# Shaping an antibody against a Pseudoxanthomonas response regulator

A lysine at the end of a target helix reaches between two acidic side chains of the starting antibody. It belongs to a putative two-component system response regulator from Pseudoxanthomas, and the sequence used here may be just one domain of that protein.

Target sequence: MSQPLRVLLVEDQADLRELMADALTGLGMQVATAADANSALSLLDADPVVDVLLSDVYMPGQMSGAELAVRVCSKFPEVRVILASGQGRHQLPELPASVEFVQKPYSLAQLIGLLRNRASA

Starting antibody Fv: VH: EVQLVQSGAEVKKPGASVKVSCKASGYTFTRYWMHWVRQAPGQGLEWIGGIRPRYGTTKYRRKFQGRVTMTADTSTSTVYMELSSLRSEDTAVYYCTREKLNGYYDFFDYWGQGTLVTVSS VL: DVQVTQSPSSLSASVGDRVTITCRSSQSIELELLKNGFSWYLHKPGKAPQLLIYGASNRASGVPDRFSGSGSGTDFTLTISSLQPEDFATYYCLQLVYTSYTFGQGTKVEIK

Modelled complex:
Amino acid sequence: MSQPLRVLLVEDQADLRELMADALTGLGMQVATAADANSALSLLDADPVVDVLLSDVYMPGQMSGAELAVRVCSKFPEVRVILASGQGRHQLPELPASVEFVQKPYSLAQLIGLLRNRASA
Amino acid sequence: EVQLVQSGAEVKKPGASVKVSCKASGYTFTRYWMHWVRQAPGQGLEWIGGIRPRYGTTKYRRKFQGRVTMTADTSTSTVYMELSSLRSEDTAVYYCTREKLNGYYDFFDYWGQGTLVTVSS
Amino acid sequence: DVQVTQSPSSLSASVGDRVTITCRSSQSIELELLKNGFSWYLHKPGKAPQLLIYGASNRASGVPDRFSGSGSGTDFTLTISSLQPEDFATYYCLQLVYTSYTFGQGTKVEIK
């Protein structure tokens, strides 16, 4: 692990967004944050190094996390996409097969395990 | 002003390869996919594939997989498409065109002038 | 992969006519994604294709207002309200969805 994992965290609730970003940063990751899908796409368009996009499936606004995932898989194929949902993956049809999934509620340990999974990197 | 300027016409024999260039100007080269689209005589427009210049990530239509190679040179803002094992049905006008990475809508907004490739024995 | 069926393949019309061209996408995905990736192009021999409509209904910059687009479900329509001499050309739709980039077969609009 010679380089920090670069995570783009998409979370619409500001206090949760800050809490999660602080936790991941404290574990040695580089974390950028976005409040919504459009802001996340703007960050990716600036062409930073991003290894993983982490977003909820359902978010308020014009674009859902599921729509964001489809666009990122299409336009930024180098970026891993992890979606979080209170629902199971089988209830979320029409997602690209490459999209990784974590069911809420999840522990920080589960998330870190997924983020650092060598087979997923 | 955005411009996409392509290399000149080519005449090739069956079994040869051709390499067409597309030089971009007037915009941030790494913020757009570059695509190639062709039109054979009497036929419609056909998408061949695209490249994300910063990382060299490619997508190819299955029909061309194994015969097409796209590369990008960010220092000259130039994309190349090489098509190998040419057949007479590869005779066409080849266009480059761009697609914005960060956009709510997906479309090809600017096009090169076209490059005629003729494959004849 | 998404298939796209464009009709008619050709039509003859006079200056001033109302012209309607349709495309149908085969993909049953989220309709908003389908619409957002739908565009129309004008193509004349010896010239590059030109974007007319994006997102099913938005005119590209510099495109005259006689061109309009609409979409309903998987069906998309280009309308030219009053055909002009410069509009005799071949028109193509494009469905761009995920990794699928599919042009319609084209509609040649000819002078009657």

That lysine, target Lys75, pairs with heavy Glu99 and Asp106. Residues are numbered sequentially along each chain. All structures and outcomes here come from computational predictions of the interface, not from measurements.

## Heavy R31K

Q: What happens when heavy Arg31 in CDR-H1 becomes lysine?

A: The model finds binding about equally likely, so the starting design remains the current lead. Arginine rests against target Asp45 and hydrogen-bonds to its backbone, while lysine forms a salt bridge with it. One polar contact appears to substitute for another.

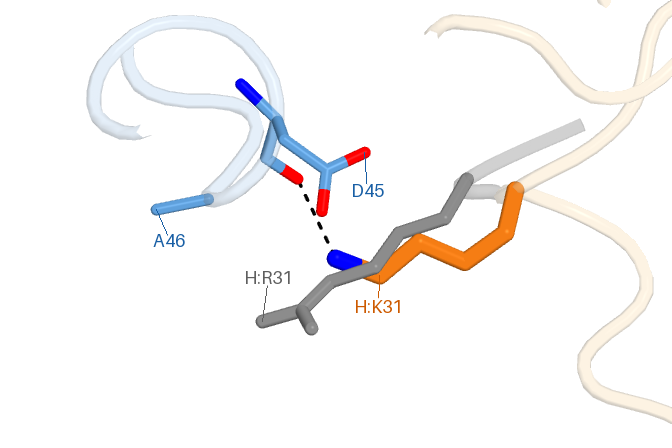
Heavy R31K is shown with the old side chain in gray, the new one in orange, and target Asp45 and Ala46 in blue. The close-ups each come from a single predicted structure, whose polar contacts are dashed; the text counts only contacts that most of the models share.

## Heavy R52L

Q: How does leucine compare with heavy Arg52 in CDR-H2?

A: This mutant is far less likely to bind, by the model, and is set aside. Arginine forms salt bridges with target Asp47 and Glu78 and lies against Phe76. Leucine cannot pair with those acids, a plausible cause, though the mutant's pose is too uncertain to reveal its contacts.

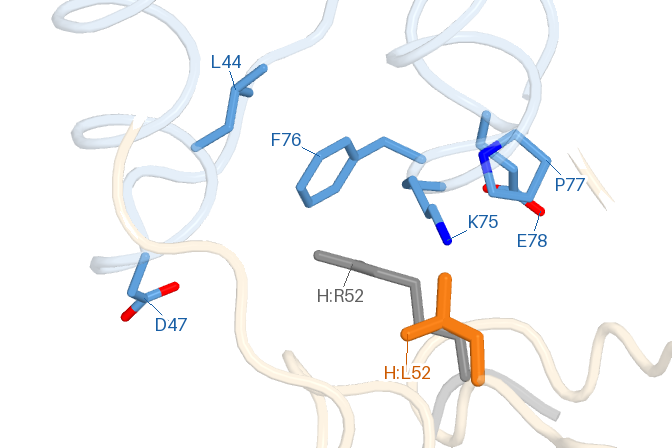
Heavy R52L is shown with target Asp47, Phe76, Glu78 and their neighbours.

## Light Y101E

Q: What follows from replacing light Tyr101 in CDR-L3 with glutamate?

A: Predicted binding hardly moves, and the current lead stays. Tyrosine only grazes target Ser74, and glutamate finds no stable partner. Light Tyr98 loses its backbone hydrogen bond to target Ser74, apparently at little cost.

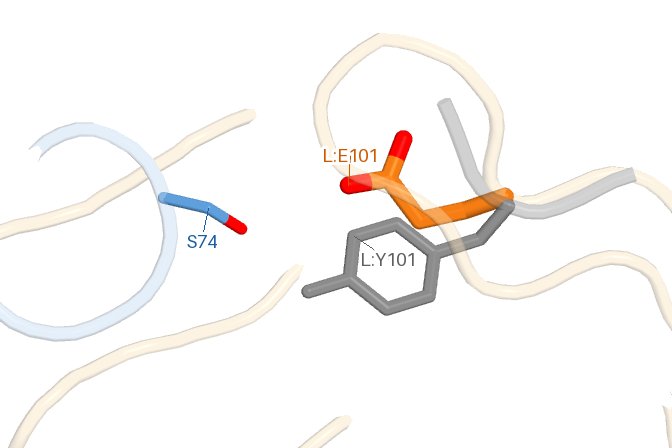
Light Y101E is shown with target Ser74.

## Light E30Y

Q: How does tyrosine fare in place of light Glu30 in CDR-L1?

A: By the model, binding becomes far more likely, and this mutant is now the current lead. Glutamate scarcely reaches target Glu94. Tyrosine settles against target Ala66, Glu67 and Val70 on a helix and Pro93 and Glu94 on a loop, and hydrogen-bonds to the Glu94 backbone. The ring probably suits this partly nonpolar patch, whose acids would be poor company for glutamate.

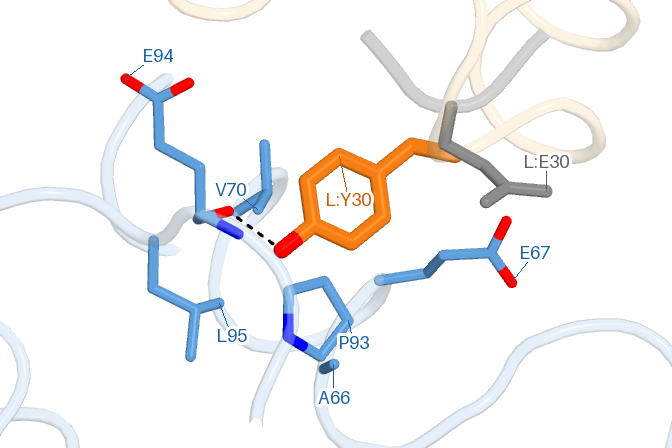
Light E30Y is shown with target Ala66, Glu67, Val70, Pro93, Glu94 and Leu95.

## Heavy L101M

Q: What does changing heavy Leu101 in CDR-H3 to methionine do?

A: The mutant is more likely to bind, by the model, and the change is carried forward. In the design it replaces, leucine contacts only target Phe76, whereas methionine lies against both Lys75 and Phe76. Its longer, flexible chain may fit this surface better, although several neighbouring contacts also shift.

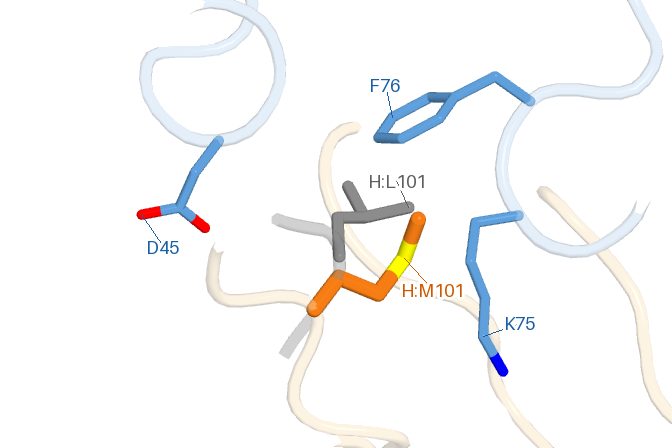
Heavy L101M is shown with target Asp45, Lys75 and Phe76.

## Light N36S

Q: What if light Asn36 in CDR-L1 becomes serine?

A: The predicted likelihood of binding rises, so serine joins the current lead. Asparagine merely brushes target Met63, while serine hydrogen-bonds to target Arg71. Light Leu33 also gains a backbone hydrogen bond to target Glu67. The smaller residue may let the loop sit more snugly, outweighing a lost salt bridge between heavy Asp106 and target Arg71.

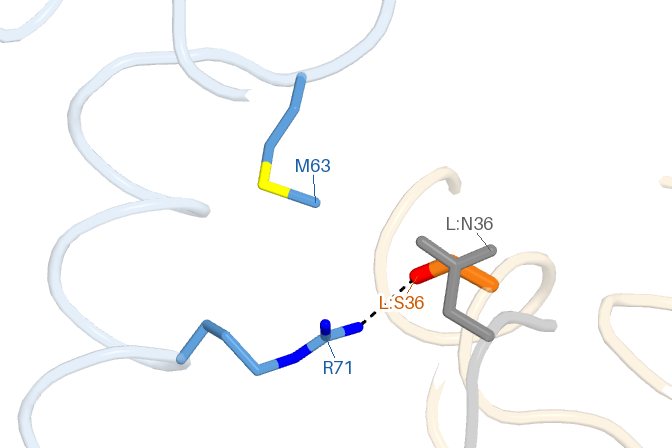
Light N36S is shown with target Met63 and Arg71.

## Light E32S

Q: How does serine compare with light Glu32 in CDR-L1?

A: The model rates this mutant less likely to bind, and glutamate stays. Glutamate rests against target Gln62 and Met63, and serine trades that packing for a hydrogen bond to the Gln62 backbone. Its own backbone still bonds to target Glu67, but those of light Leu31 and Leu33 let go, suggesting a less well seated loop.

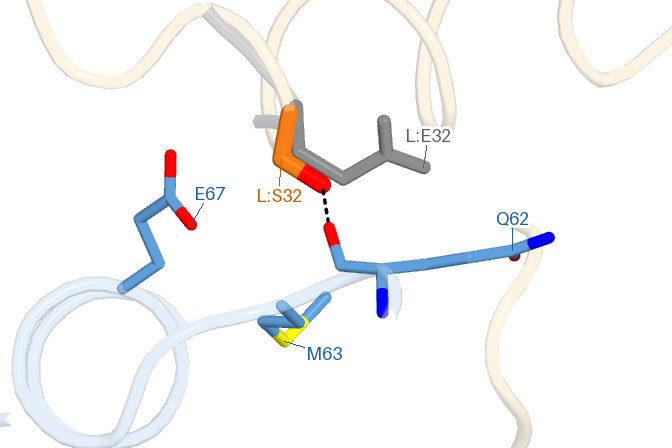
Light E32S is shown with target Gln62, Met63 and Glu67.

## Light Y30K

Q: What is the effect of exchanging light Tyr30 for lysine?

A: Binding is far less likely in the model, so tyrosine is kept. Lysine makes a salt bridge with target Glu67 and a hydrogen bond to the Gln62 backbone, but gives up the ring's contacts with Ala66, Val70, Pro93 and Glu94. Charge pairing seems a poor substitute for that broad packing.

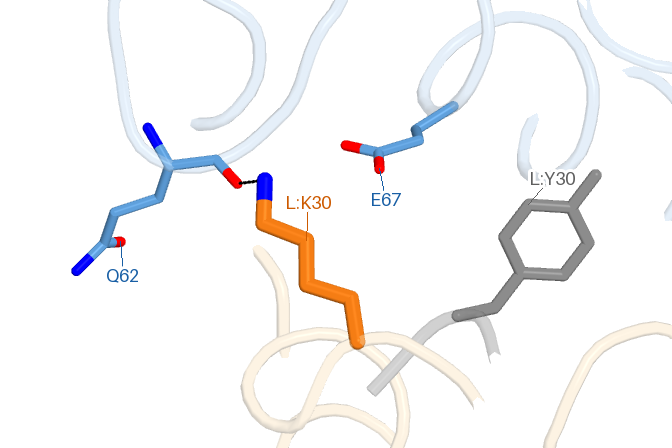
Light Y30K is shown with target Gln62 and Glu67, the old binder laid onto the new pose.

## Light G37K

Q: What happens when light Gly37 in CDR-L1 becomes lysine?

A: The modelled chance of binding drops sharply, and the change is discarded. Glycine makes only glancing contact with target Arg71, whereas lysine puts a positive charge beside it. Repulsion is the likely cause, and hydrogen bonds to target Gln62 and the Ser74 backbone also disappear.

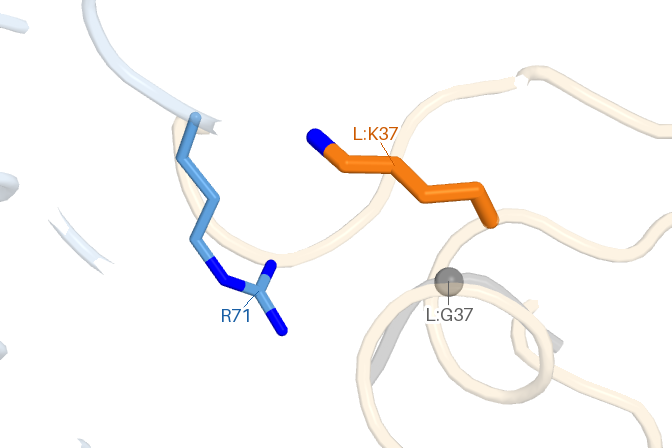
Light G37K is shown with target Arg71.

## Heavy Y105K

Q: How does lysine fare in place of heavy Tyr105 in CDR-H3?

A: It leaves the antibody far less likely to bind, by the model, and is not kept. Both side chains only skim target Arg71, so their own contacts do not explain the drop. The effect may be indirect: light Ser36 and Leu33 lose hydrogen bonds to target Arg71 and Glu67, respectively, even as heavy Asp106 regains its salt bridge to that arginine.

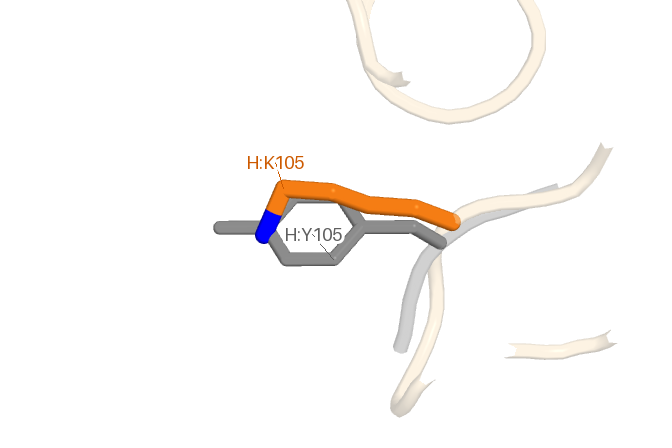
Heavy Y105K is shown with no target residue close enough to be drawn.

## Light Y30F

Q: What does changing light Tyr30 to phenylalanine do?

A: The two are about equally likely to bind, by the model, and the current lead keeps tyrosine. Phenylalanine lacks the hydrogen bond to target Glu94 but still covers Glu67, Val70 and Pro93. Since glutamate and lysine both fare much worse, the aromatic ring appears to matter more than the hydroxyl.

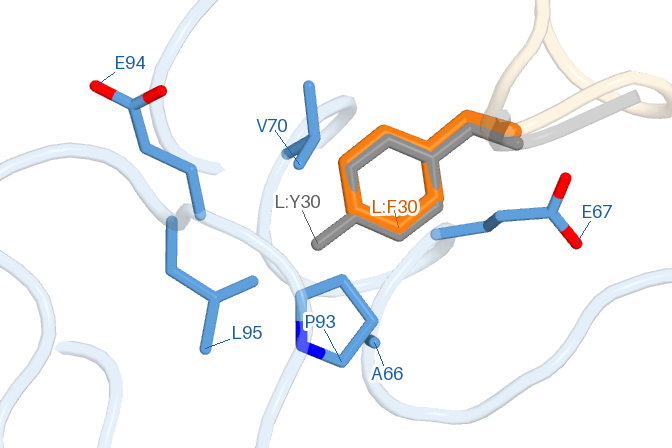
Light Y30F is shown with target Ala66, Glu67, Val70, Pro93, Glu94 and Leu95.

## Light E32V

Q: What if valine replaces light Glu32?

A: The model judges binding less likely, so glutamate remains. Valine still touches target Gln62 and Met63, but backbone hydrogen bonds to target Glu67 vanish from this position and from light Leu31. As with serine, the shorter side chain may fail to support the loop's alignment.

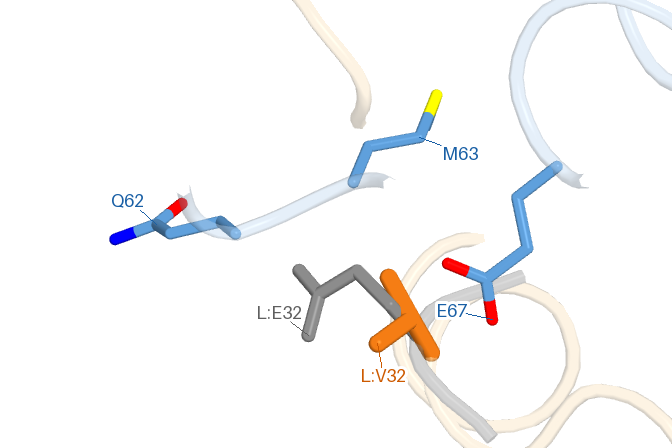
Light E32V is shown with target Gln62, Met63 and Glu67.

## Heavy R31N

Q: How does asparagine compare with heavy Arg31?

A: The predicted chance of binding is essentially unchanged, and arginine stays. A hydrogen bond to the backbone of target Asp45 gives way to packing against Ala46. Together with the lysine mutant, this suggests a tolerant position that needs no positive charge.

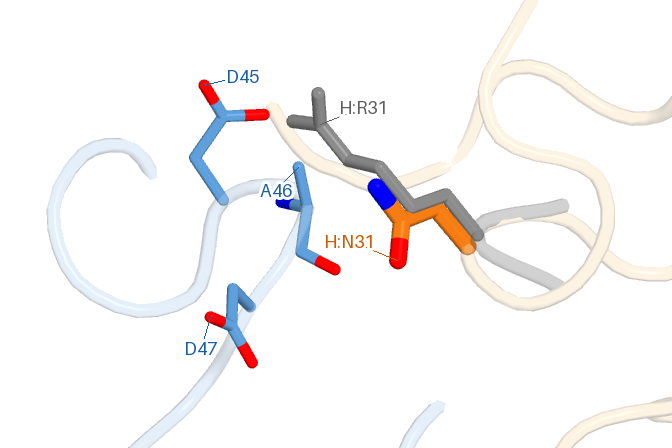
Heavy R31N is shown with target Asp45, Ala46 and Asp47.

## Light L31I

Q: What follows from swapping light Leu31 in CDR-L1 for isoleucine?

A: By the model, the mutant is about as likely to bind as the current lead, which stands. Both residues hydrogen-bond to target Glu67 through their backbone, so the branching of the side chain probably matters little.

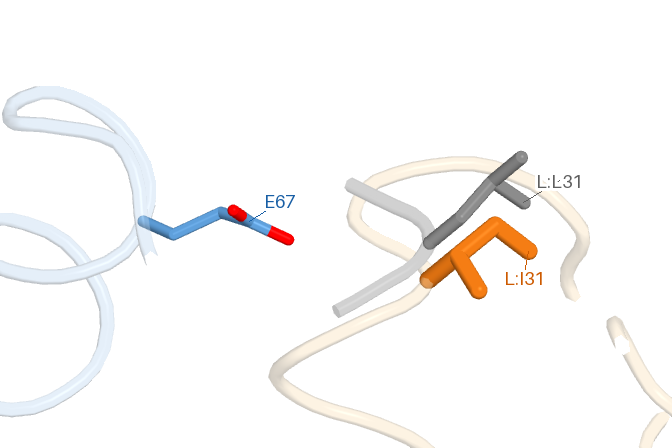
Light L31I is shown with target Glu67.

## Heavy N102H

Q: What happens when heavy Asn102 in CDR-H3 becomes histidine?

A: The modelled likelihood of binding holds steady, and the change is not adopted. Asparagine hardly meets target Asp45, while histidine hydrogen-bonds to it and presses against both Asp45 and Phe76. Heavy Arg54 meanwhile loses its salt bridge to target Asp47, perhaps cancelling the gain.

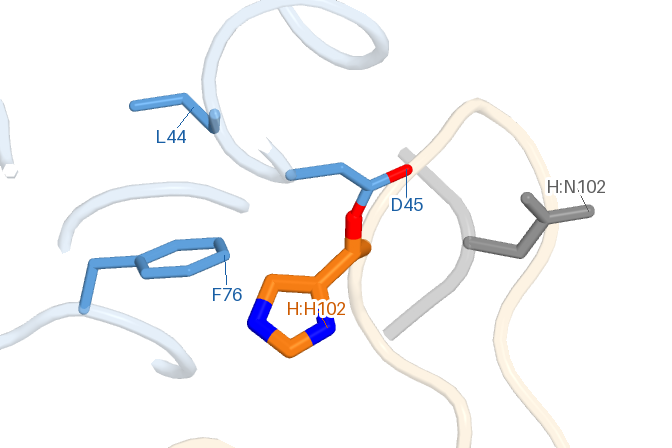
Heavy N102H is shown with target Leu44, Asp45 and Phe76, the old binder laid onto the new pose.

## Heavy T57S

Q: How does serine fare in place of heavy Thr57 in CDR-H2?

A: The model sees no clear difference in the chance of binding, so threonine stays. Either residue only grazes target Pro77, suggesting that threonine's methyl group adds little. Heavy Arg54 exchanges its salt bridge with target Asp47 for contact with Pro48.

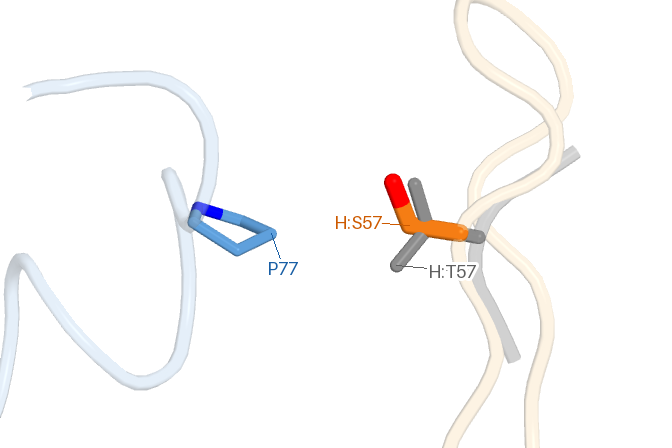
Heavy T57S is shown with target Pro77.

## Light E30Y, heavy L101M and light N36S together

The best design overall carries these three changes. By the model it is far more likely to bind than the start, and its interface is predicted with confidence.

Final antibody Fv: VH: EVQLVQSGAEVKKPGASVKVSCKASGYTFTRYWMHWVRQAPGQGLEWIGGIRPRYGTTKYRRKFQGRVTMTADTSTSTVYMELSSLRSEDTAVYYCTREKMNGYYDFFDYWGQGTLVTVSS VL: DVQVTQSPSSLSASVGDRVTITCRSSQSIYLELLKSGFSWYLHKPGKAPQLLIYGASNRASGVPDRFSGSGSGTDFTLTISSLQPEDFATYYCLQLVYTSYTFGQGTKVEIK

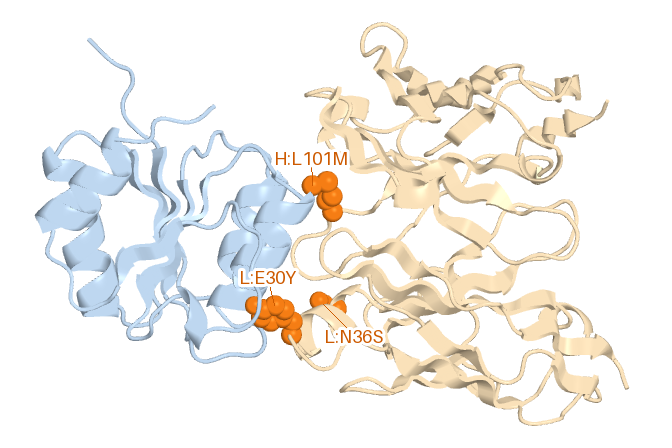
The whole final complex is shown with the target in pale blue, the binder in pale orange, and the side chains that differ from the start as orange spheres.

## What this target wants from a binder

On the light chain, the predictions favor an aromatic ring at position 30, either tyrosine or phenylalanine, against target Glu67, Val70 and Pro93. They prefer glutamate to serine or valine at light 32, where the loop's backbone holds target Glu67, and a small, polar serine at light 36 facing target Arg71.

On the heavy chain, they favor methionine at 101 against target Lys75 and Phe76, and arginine at 52 beside target Glu78. Heavy Glu99 and Asp106 pair with target Lys75 in both the starting and final designs, though no mutant tests them. Heavy 31, 57 and 102 and light 31 and 101 tolerate the changes tried.

The predictions argue against leucine at heavy 52 and against lysine at light 30, light 37 or heavy 105. Although the site is rich in acids, added positive charge is disfavored where it replaces these aromatic rings or approaches target Arg71.